The target is a TerB family tellurite resistance protein from a Myxococcales bacterium.

Target sequence: MTLDDLEPHERLAFAGLVRTMVRADGVLTAAESAALSTLAREVGSLRFWRCMTEAQQALPDMEDLSDAARNVSRPPVQQWIYEVLVGMAAADGNMGEAEGRLLDWLRALWGL

Starting nanobody, numbered sequentially along its chain: EVQLVESGGGLVQAGGSLRLSCVASGITLSDKRLAWYRQPPGNERDWVATIRRDRENYADSVKGRFTVSRDNAKNTLYLQMNSLEPEDTATYYCWDNRSQIWGQGTLVTVSS

In silico complex, binder last:
């Protein structure tokens, strides 16, 4: 699945969730940067980085992110996004408590 | 039947202004997230602006030129577009978070 397979609001939610996963305090580690670069190549690099910028502007806080995630209503898209985030957390090799809480929250939200 | 209907598009010279409207029928527009997106010819539909309880967020490309607002009495979302540029040429869509539906769009063409 690529970003072309997502609807506009789904792309925004996806980028917002990715941003939230990789931000601890606004500083990226080398591992997180590498994981983002790999993801960008897999899903469409130019469009991915545009979506990341848009999500920062459109979804500045957790309430905005929550509303965006709730609007991802297609089960295949929900499953794909969840799997991407799990893969990113696993590739980091050091899943933090915050990453685990985000994944648990998404699993509950989407009934996964 | 629930519908969102955009209007107010047209041909305008660069530097001009337009006001777009999005009228909801079959539902009352929520106090929750309402948004404008746009799709330039041959491109993807991108986020433009969001309004939520009189909080507003804008894409960098439109900040200071566009203003989103709503009139609950008329069940209408607005986008005031000033200082229009040829790059603003697109079909503009409204999005209602609660209903999760799109309008049919209204075309804005900005000539140089």
């Amino acid at each position: 699945m690529t970003l072309d397979d997502l609807e506009p609001h789904e792309r925004l939610a996806f980028a917002g969730l990715v941003r939230t996963m990789v931000r601890a305090d606004g500083v990226l580690t080398a591992a997180e940067s590498a994981a983002l670069s790999t993801l960008a190549r897999e899903v469409g690099s130019l469009r991915f980085w545009r979506c990341m910028t848009e999500a920062q502007q459109a979804l500045p806080d957790m309430e905005d992110l929550s509303d965006a995630a709730r609007n991802v209503s297609r089960p295949p898209v929900q499953q794909w996004i969840y799997e991407v985030l799990v893969g990113m957390a696993a590739a980091d090799g050091n899943m933090g408590e915050a990453e685990g809480r985000l994944l648990d929250w998404l699993r509950a939200l989407w009934g996964l | 039947e629930v519908q969102l209907v955009e209007s107010g598009g047209g041909l305008v010279q660069a530097g001009g202004s337009l006001r777009l409207s999005c009228v909801a029928s079959g539902i009352t527009l929520s106090d929750k997230r309402l948004a404008w997106y746009r799709q330039p010819p041959g491109n993807e539909r991108d986020w433009v602006a969001t309004i939520r309880r009189d909080r507003e967020n804008y894409a960098d490309s439109v900040k200071g030129r566009f203003t989103v607002s709503r009139d609950n009495a008329k069940n209408t979302l607005y986008l005031q577009m000033n200082s229009l540029e040829p790059e603003d040429t697109a079909t503009y869509y409204c999005w209602d978070n609660r209903s999760q539906i799109w309008g049919q769009g209204t075309l804005v063409t900005v000539s140089s």

All structures and changes in binding described here come from computation, not from measurement.

What happens when the binder takes R33V in CDR1 and Q100H in CDR3? The pair comes out behind the starting design in the prediction. Binder R33 forms a salt bridge with target D64 and a hydrogen bond to the backbone of target A58, while binder Q100 rests against target N71 and hydrogen-bonds to it. The edited binder has no reliable modelled placement. Valine cannot make arginine's polar contacts, but either edit could be responsible.

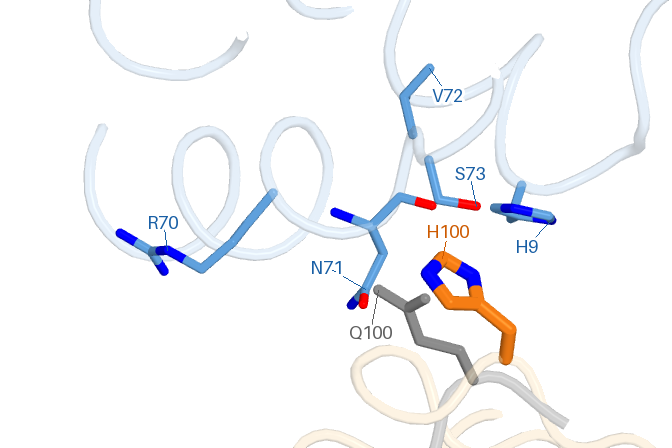
Q100H near target H9, N71 and S73, with the old side chain in gray, the new one in orange and the target's residues in blue. Dashes in these pictures mark polar contacts in a single prediction; the text follows the consensus of the predictions, so the two can differ.

How does the binder fare with R52E in CDR2 together with Q100N? It underperforms in silico, and the model cannot settle on a complex. Binder R52 forms salt bridges with the target's acidic patch of E63, D64 and D67, which would probably repel a glutamate. The shorter side chain at binder position 100 may also contribute.

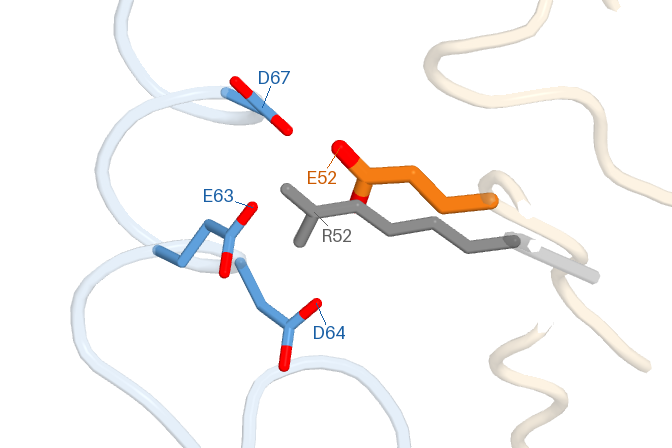
R52E beside target E63, D64 and D67.

What do N97W and Q100P do together in CDR3? They are predicted to weaken binding. Both original side chains hydrogen-bond to target N71. Tryptophan adds considerable bulk, while proline restricts the backbone and has no polar side chain. No dependable pose emerges to distinguish their effects, and the starting sequence remains the working design.

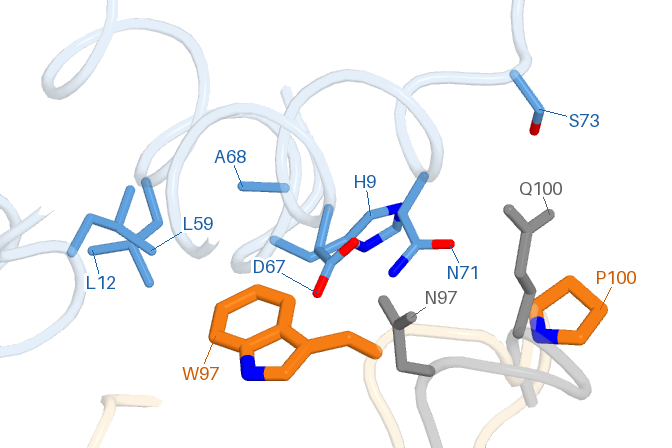
N97W and Q100P, with target residues including H9, L12, D67 and N71.

What about Q100Y alone? This binder is far less likely to bind, by the model, and its position on the target is uncertain. Here the loss belongs to a single edit. Tyrosine can form hydrogen bonds, but its rigid ring may be unable to meet target N71 as glutamine's flexible amide does.

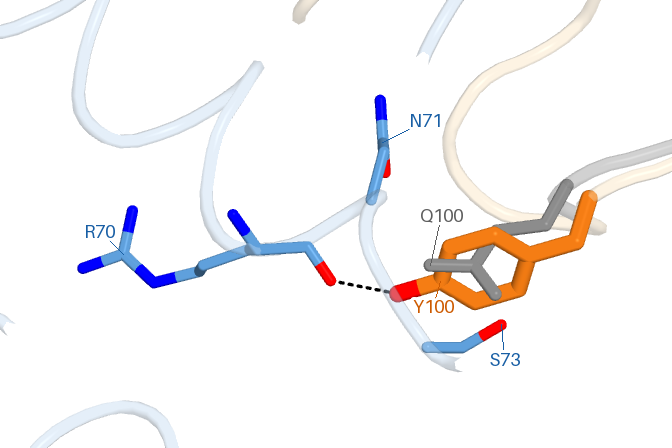
Q100Y near target R70, N71 and S73.

How does the complex respond to W95S with N97L, both in CDR3? The step is predicted to destabilize it greatly. Binder W95 lies against target H9, and serine offers little of that surface. Leucine cannot reproduce the hydrogen bond from binder N97 to target N71. With no trustworthy structure and both edits made at once, neither can be singled out.

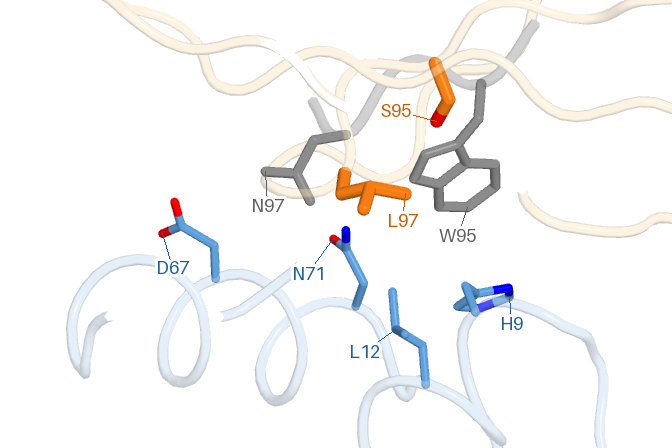
W95S and N97L among target H9, L12, D67 and N71.

Where does Q100L leave the binder? It comes out behind the working design in the prediction, again without a well-defined pose. Leucine is close to glutamine in size but lacks the amide that bonds to target N71, which suggests that filling the space is not enough.

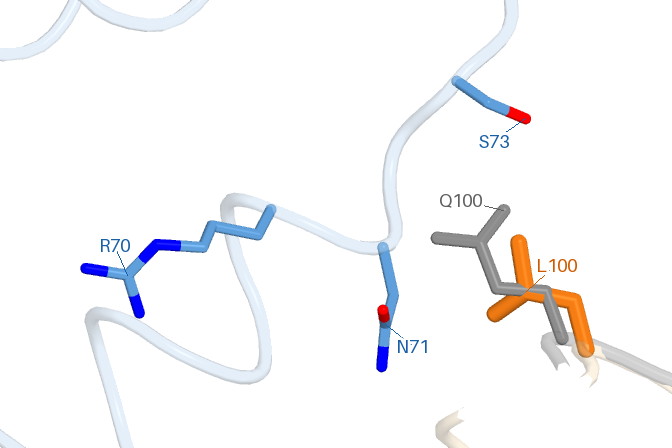
Q100L near target R70, N71 and S73.

What follows from combining R52K with N97F? The pair is predicted to strengthen binding greatly and becomes the working design. Binder K52 keeps the positive charge, still lying against target E63 and forming salt bridges with E63 and D67, though the bridge to D64 goes. Binder F97 exchanges a hydrogen bond to target N71 for packing against D67 and N71, and binder Q100 also loses its hydrogen bond to N71. The ring may cover this helical surface better than asparagine does, but the credit belongs to the pair.

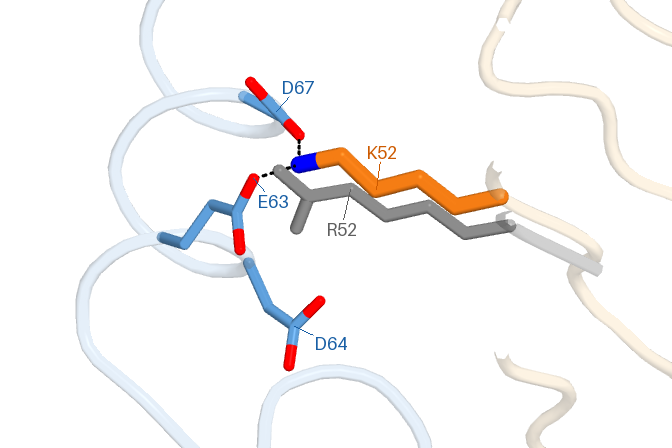
R52K beside target E63, D64 and D67.

From this working design, what is the effect of K52N? It underperforms in silico, so lysine stays. The salt bridges to target E63 and D67 disappear, and asparagine makes no lasting contact in their place. Binder N57 also stops resting on target P60. Together with the earlier glutamate variant, this suggests that position 52 needs a long, positive side chain.

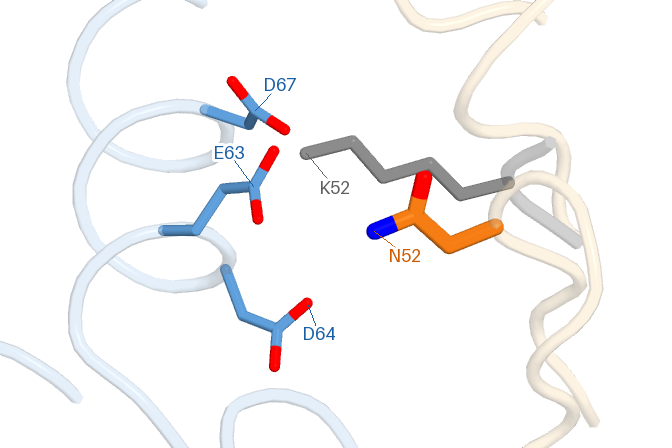
K52N beside target E63, D64 and D67.

Does Y58K, in CDR2, make a difference? Predicted binding is essentially unchanged, and the edit is not kept. Tyrosine and lysine alike only graze target Q57, which probably explains why such different side chains are tolerated. The neighboring binder N57 loses its hydrogen bond to the backbone of target Q57 at no evident cost.

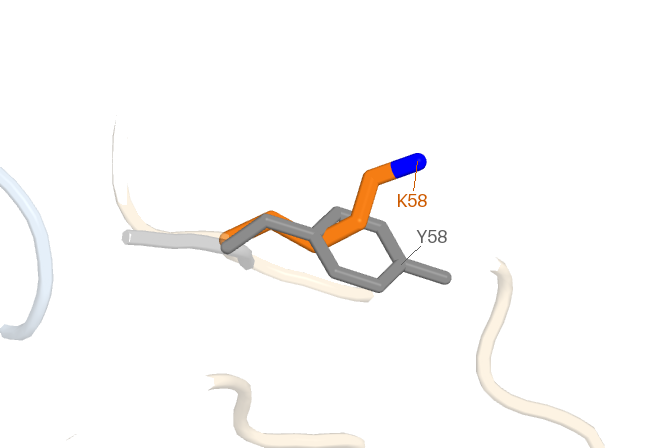
Y58K, with no target residue close enough to be drawn.

How do the CDR2 edits R55K and N57Y compare with the working design? They come out behind in the prediction. Binder R55 forms salt bridges with target D61 and D64, whereas lysine retains only D61. Tyrosine at binder position 57 still lies on target P60 and gives up the backbone hydrogen bond to target Q57, but it now packs against D64 and hydrogen-bonds to it. The new contacts bring no net gain, and the cost cannot be assigned to either edit.

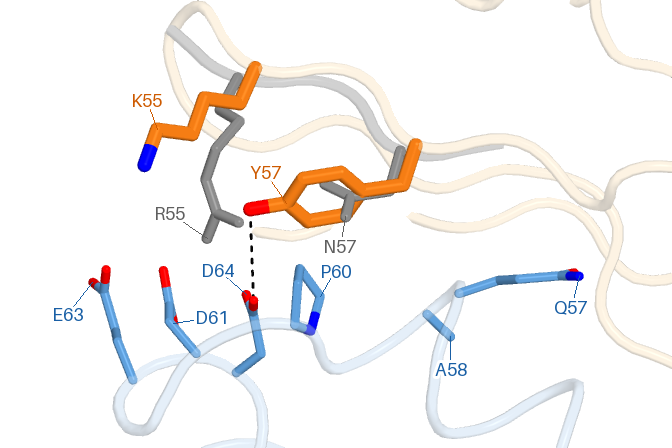
R55K and N57Y, with target residues including Q57, P60, D61 and D64.

What does Q100N do by itself? It is predicted to weaken binding sharply, leaving no convincing arrangement of the complex. In the working design, binder Q100 lies against target N71 and hydrogen-bonds to S73 in the adjoining loop. Asparagine has the same amide on a chain one carbon shorter, so reach appears to matter as well as chemistry.

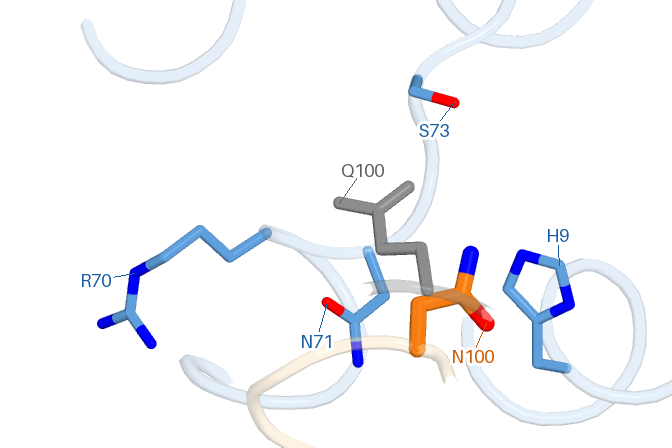
Q100N near target H9, R70, N71 and S73.

And if the edit is R55L? The binder becomes much less likely to bind, by the model, which can no longer place it with confidence. Leucine cannot replace arginine's salt bridges to target D61 and D64, and it would present a nonpolar group to those carboxylates. Positive charge seems to suit this position, although the earlier lysine variant leaves open whether arginine in particular is needed.

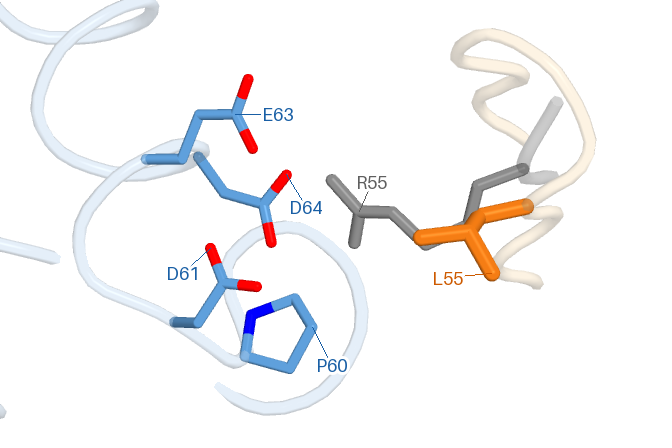
R55L near target P60, D61, E63 and D64.

What is the result of F97E? The edit is predicted to destabilize the complex, so phenylalanine stays. Glutamate touches and hydrogen-bonds to target N71, and binder Q100 regains hydrogen bonding there too. However, a negative charge now sits close to target D67, where the ring used to pack. Binder R33 no longer packs on D67, and binder N57 loses its contacts with target Q57 and P60. Repulsion and lost packing plausibly outweigh the added hydrogen bonds.

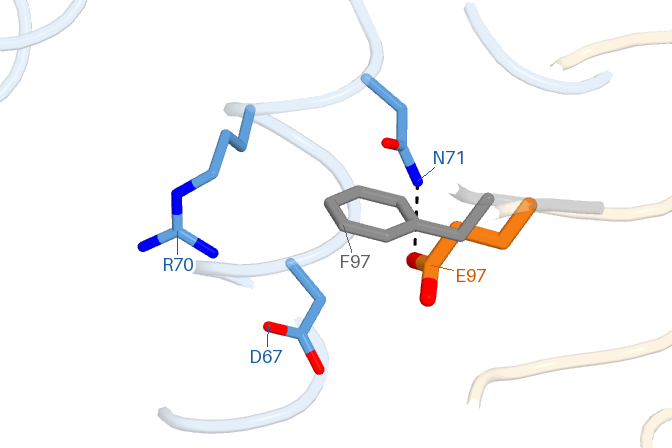
F97E near target D67, R70 and N71.

How does N57L fare in CDR2? It outperforms the working design in silico and is carried forward. Leucine keeps the contact with target P60 but gives up the hydrogen bond to the backbone of target Q57, and binder R55 loses its salt bridge with target D64. Those losses do not explain a gain. Possibly a medium-sized nonpolar side chain fits the proline ring better than asparagine, or than the bulkier tyrosine tried alongside R55K.

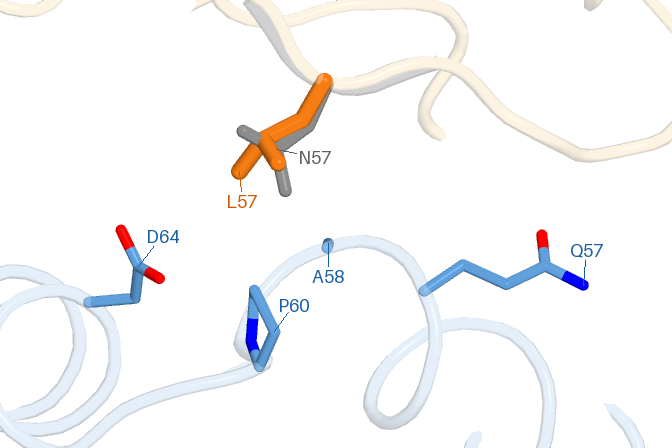
N57L near target Q57, A58, P60 and D64.

What comes of pairing W95L with Q100N? The result falls far behind in the prediction and is set aside. Binder W95 packs on target H9 and, in the working design, hydrogen-bonds to N71, whereas leucine only brushes H9. Binder N100 touches target H9 and N71 and hydrogen-bonds to H9, but lacks glutamine's bond to S73. Binder F97 also loses its packing on N71. Since Q100N was already very costly alone, this step does not establish how much the tryptophan matters.

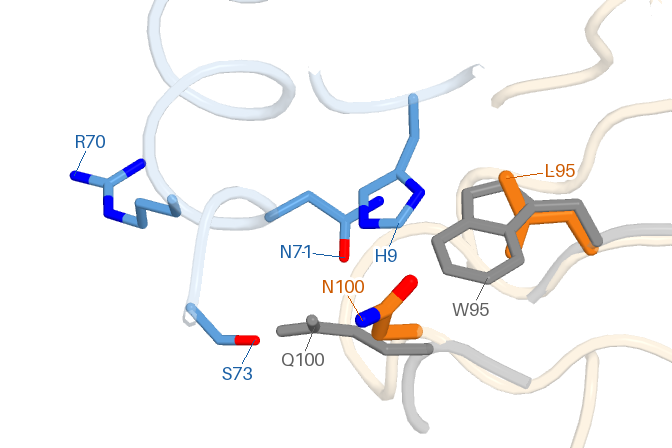
W95L and Q100N near target H9, R70, N71 and S73.

What does R33K do in CDR1? It is predicted to strengthen binding and joins the working design. Lysine preserves arginine's salt bridges with target D64 and D67 without packing against them. Elsewhere, binder W47 gains contact with target L12, while binder K52 loses its bridge to target E63, W95 its hydrogen bond to N71, and F97 its packing on N71. The contacts give no clear reason for the gain, though the slimmer lysine may let the interface settle differently while keeping the charge that valine lacked.

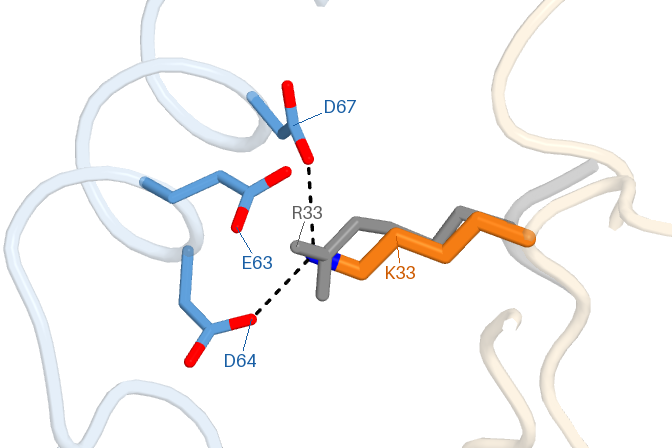
R33K beside target E63, D64 and D67.

The best design overall carries R33K, R52K, N57L and N97F. It comes out far ahead of the start in the prediction, with a confidently modelled interface.

Its sequence is: EVQLVESGGGLVQAGGSLRLSCVASGITLSDKKLAWYRQPPGNERDWVATIKRDRELYADSVKGRFTVSRDNAKNTLYLQMNSLEPEDTATYYCWDFRSQIWGQGTLVTVSS

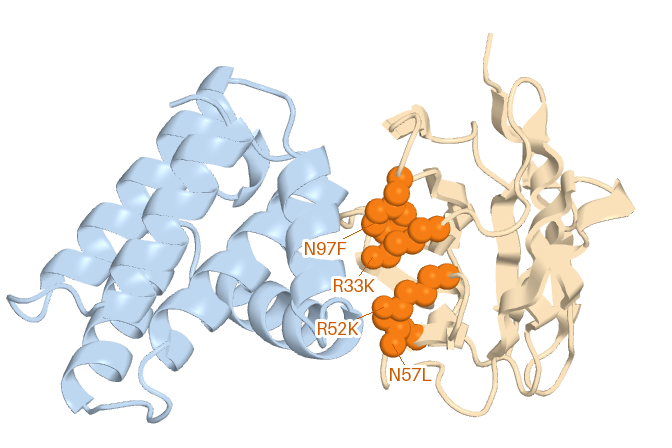
The whole final complex, with the target in pale blue, the binder in pale orange and the side chains that differ from the start as orange spheres.

What, then, does this target want from a binder? The predictions favor positive side chains facing its acidic patch. In the final model, binder K33 pairs with target D64 and D67, and K52 with D61 and D64, so the exact partners shift between models while the charge pairing persists. Arginine is worth keeping at binder position 55, although it makes no evident contact in that final model. Leucine at binder position 57 suits target P60, while position 58 appears tolerant.

Around target N71 and S73, the predictions favor glutamine at binder position 100, since every design that replaced it did worse. Phenylalanine is favored at position 97, though its gain came together with R52K and its final contact with N71 is a backbone hydrogen bond. Keeping W95 against target H9 is the cautious choice, as it was never changed alone.

The binder's framework carries much of the remaining interface and was not varied. Its Y37, R45 and W102 lie against target P8, and its W47 covers target L12, E54, Q57 and A58. Binder E44 and D46 pair with target R47 and R11 respectively, and binder D60 hydrogen-bonds to target Q57.

The predictions disfavor negative charge near target E63, D64 and D67, neutral replacements for the basic residues facing that patch, and shorter, aromatic or nonpolar substitutes for binder Q100.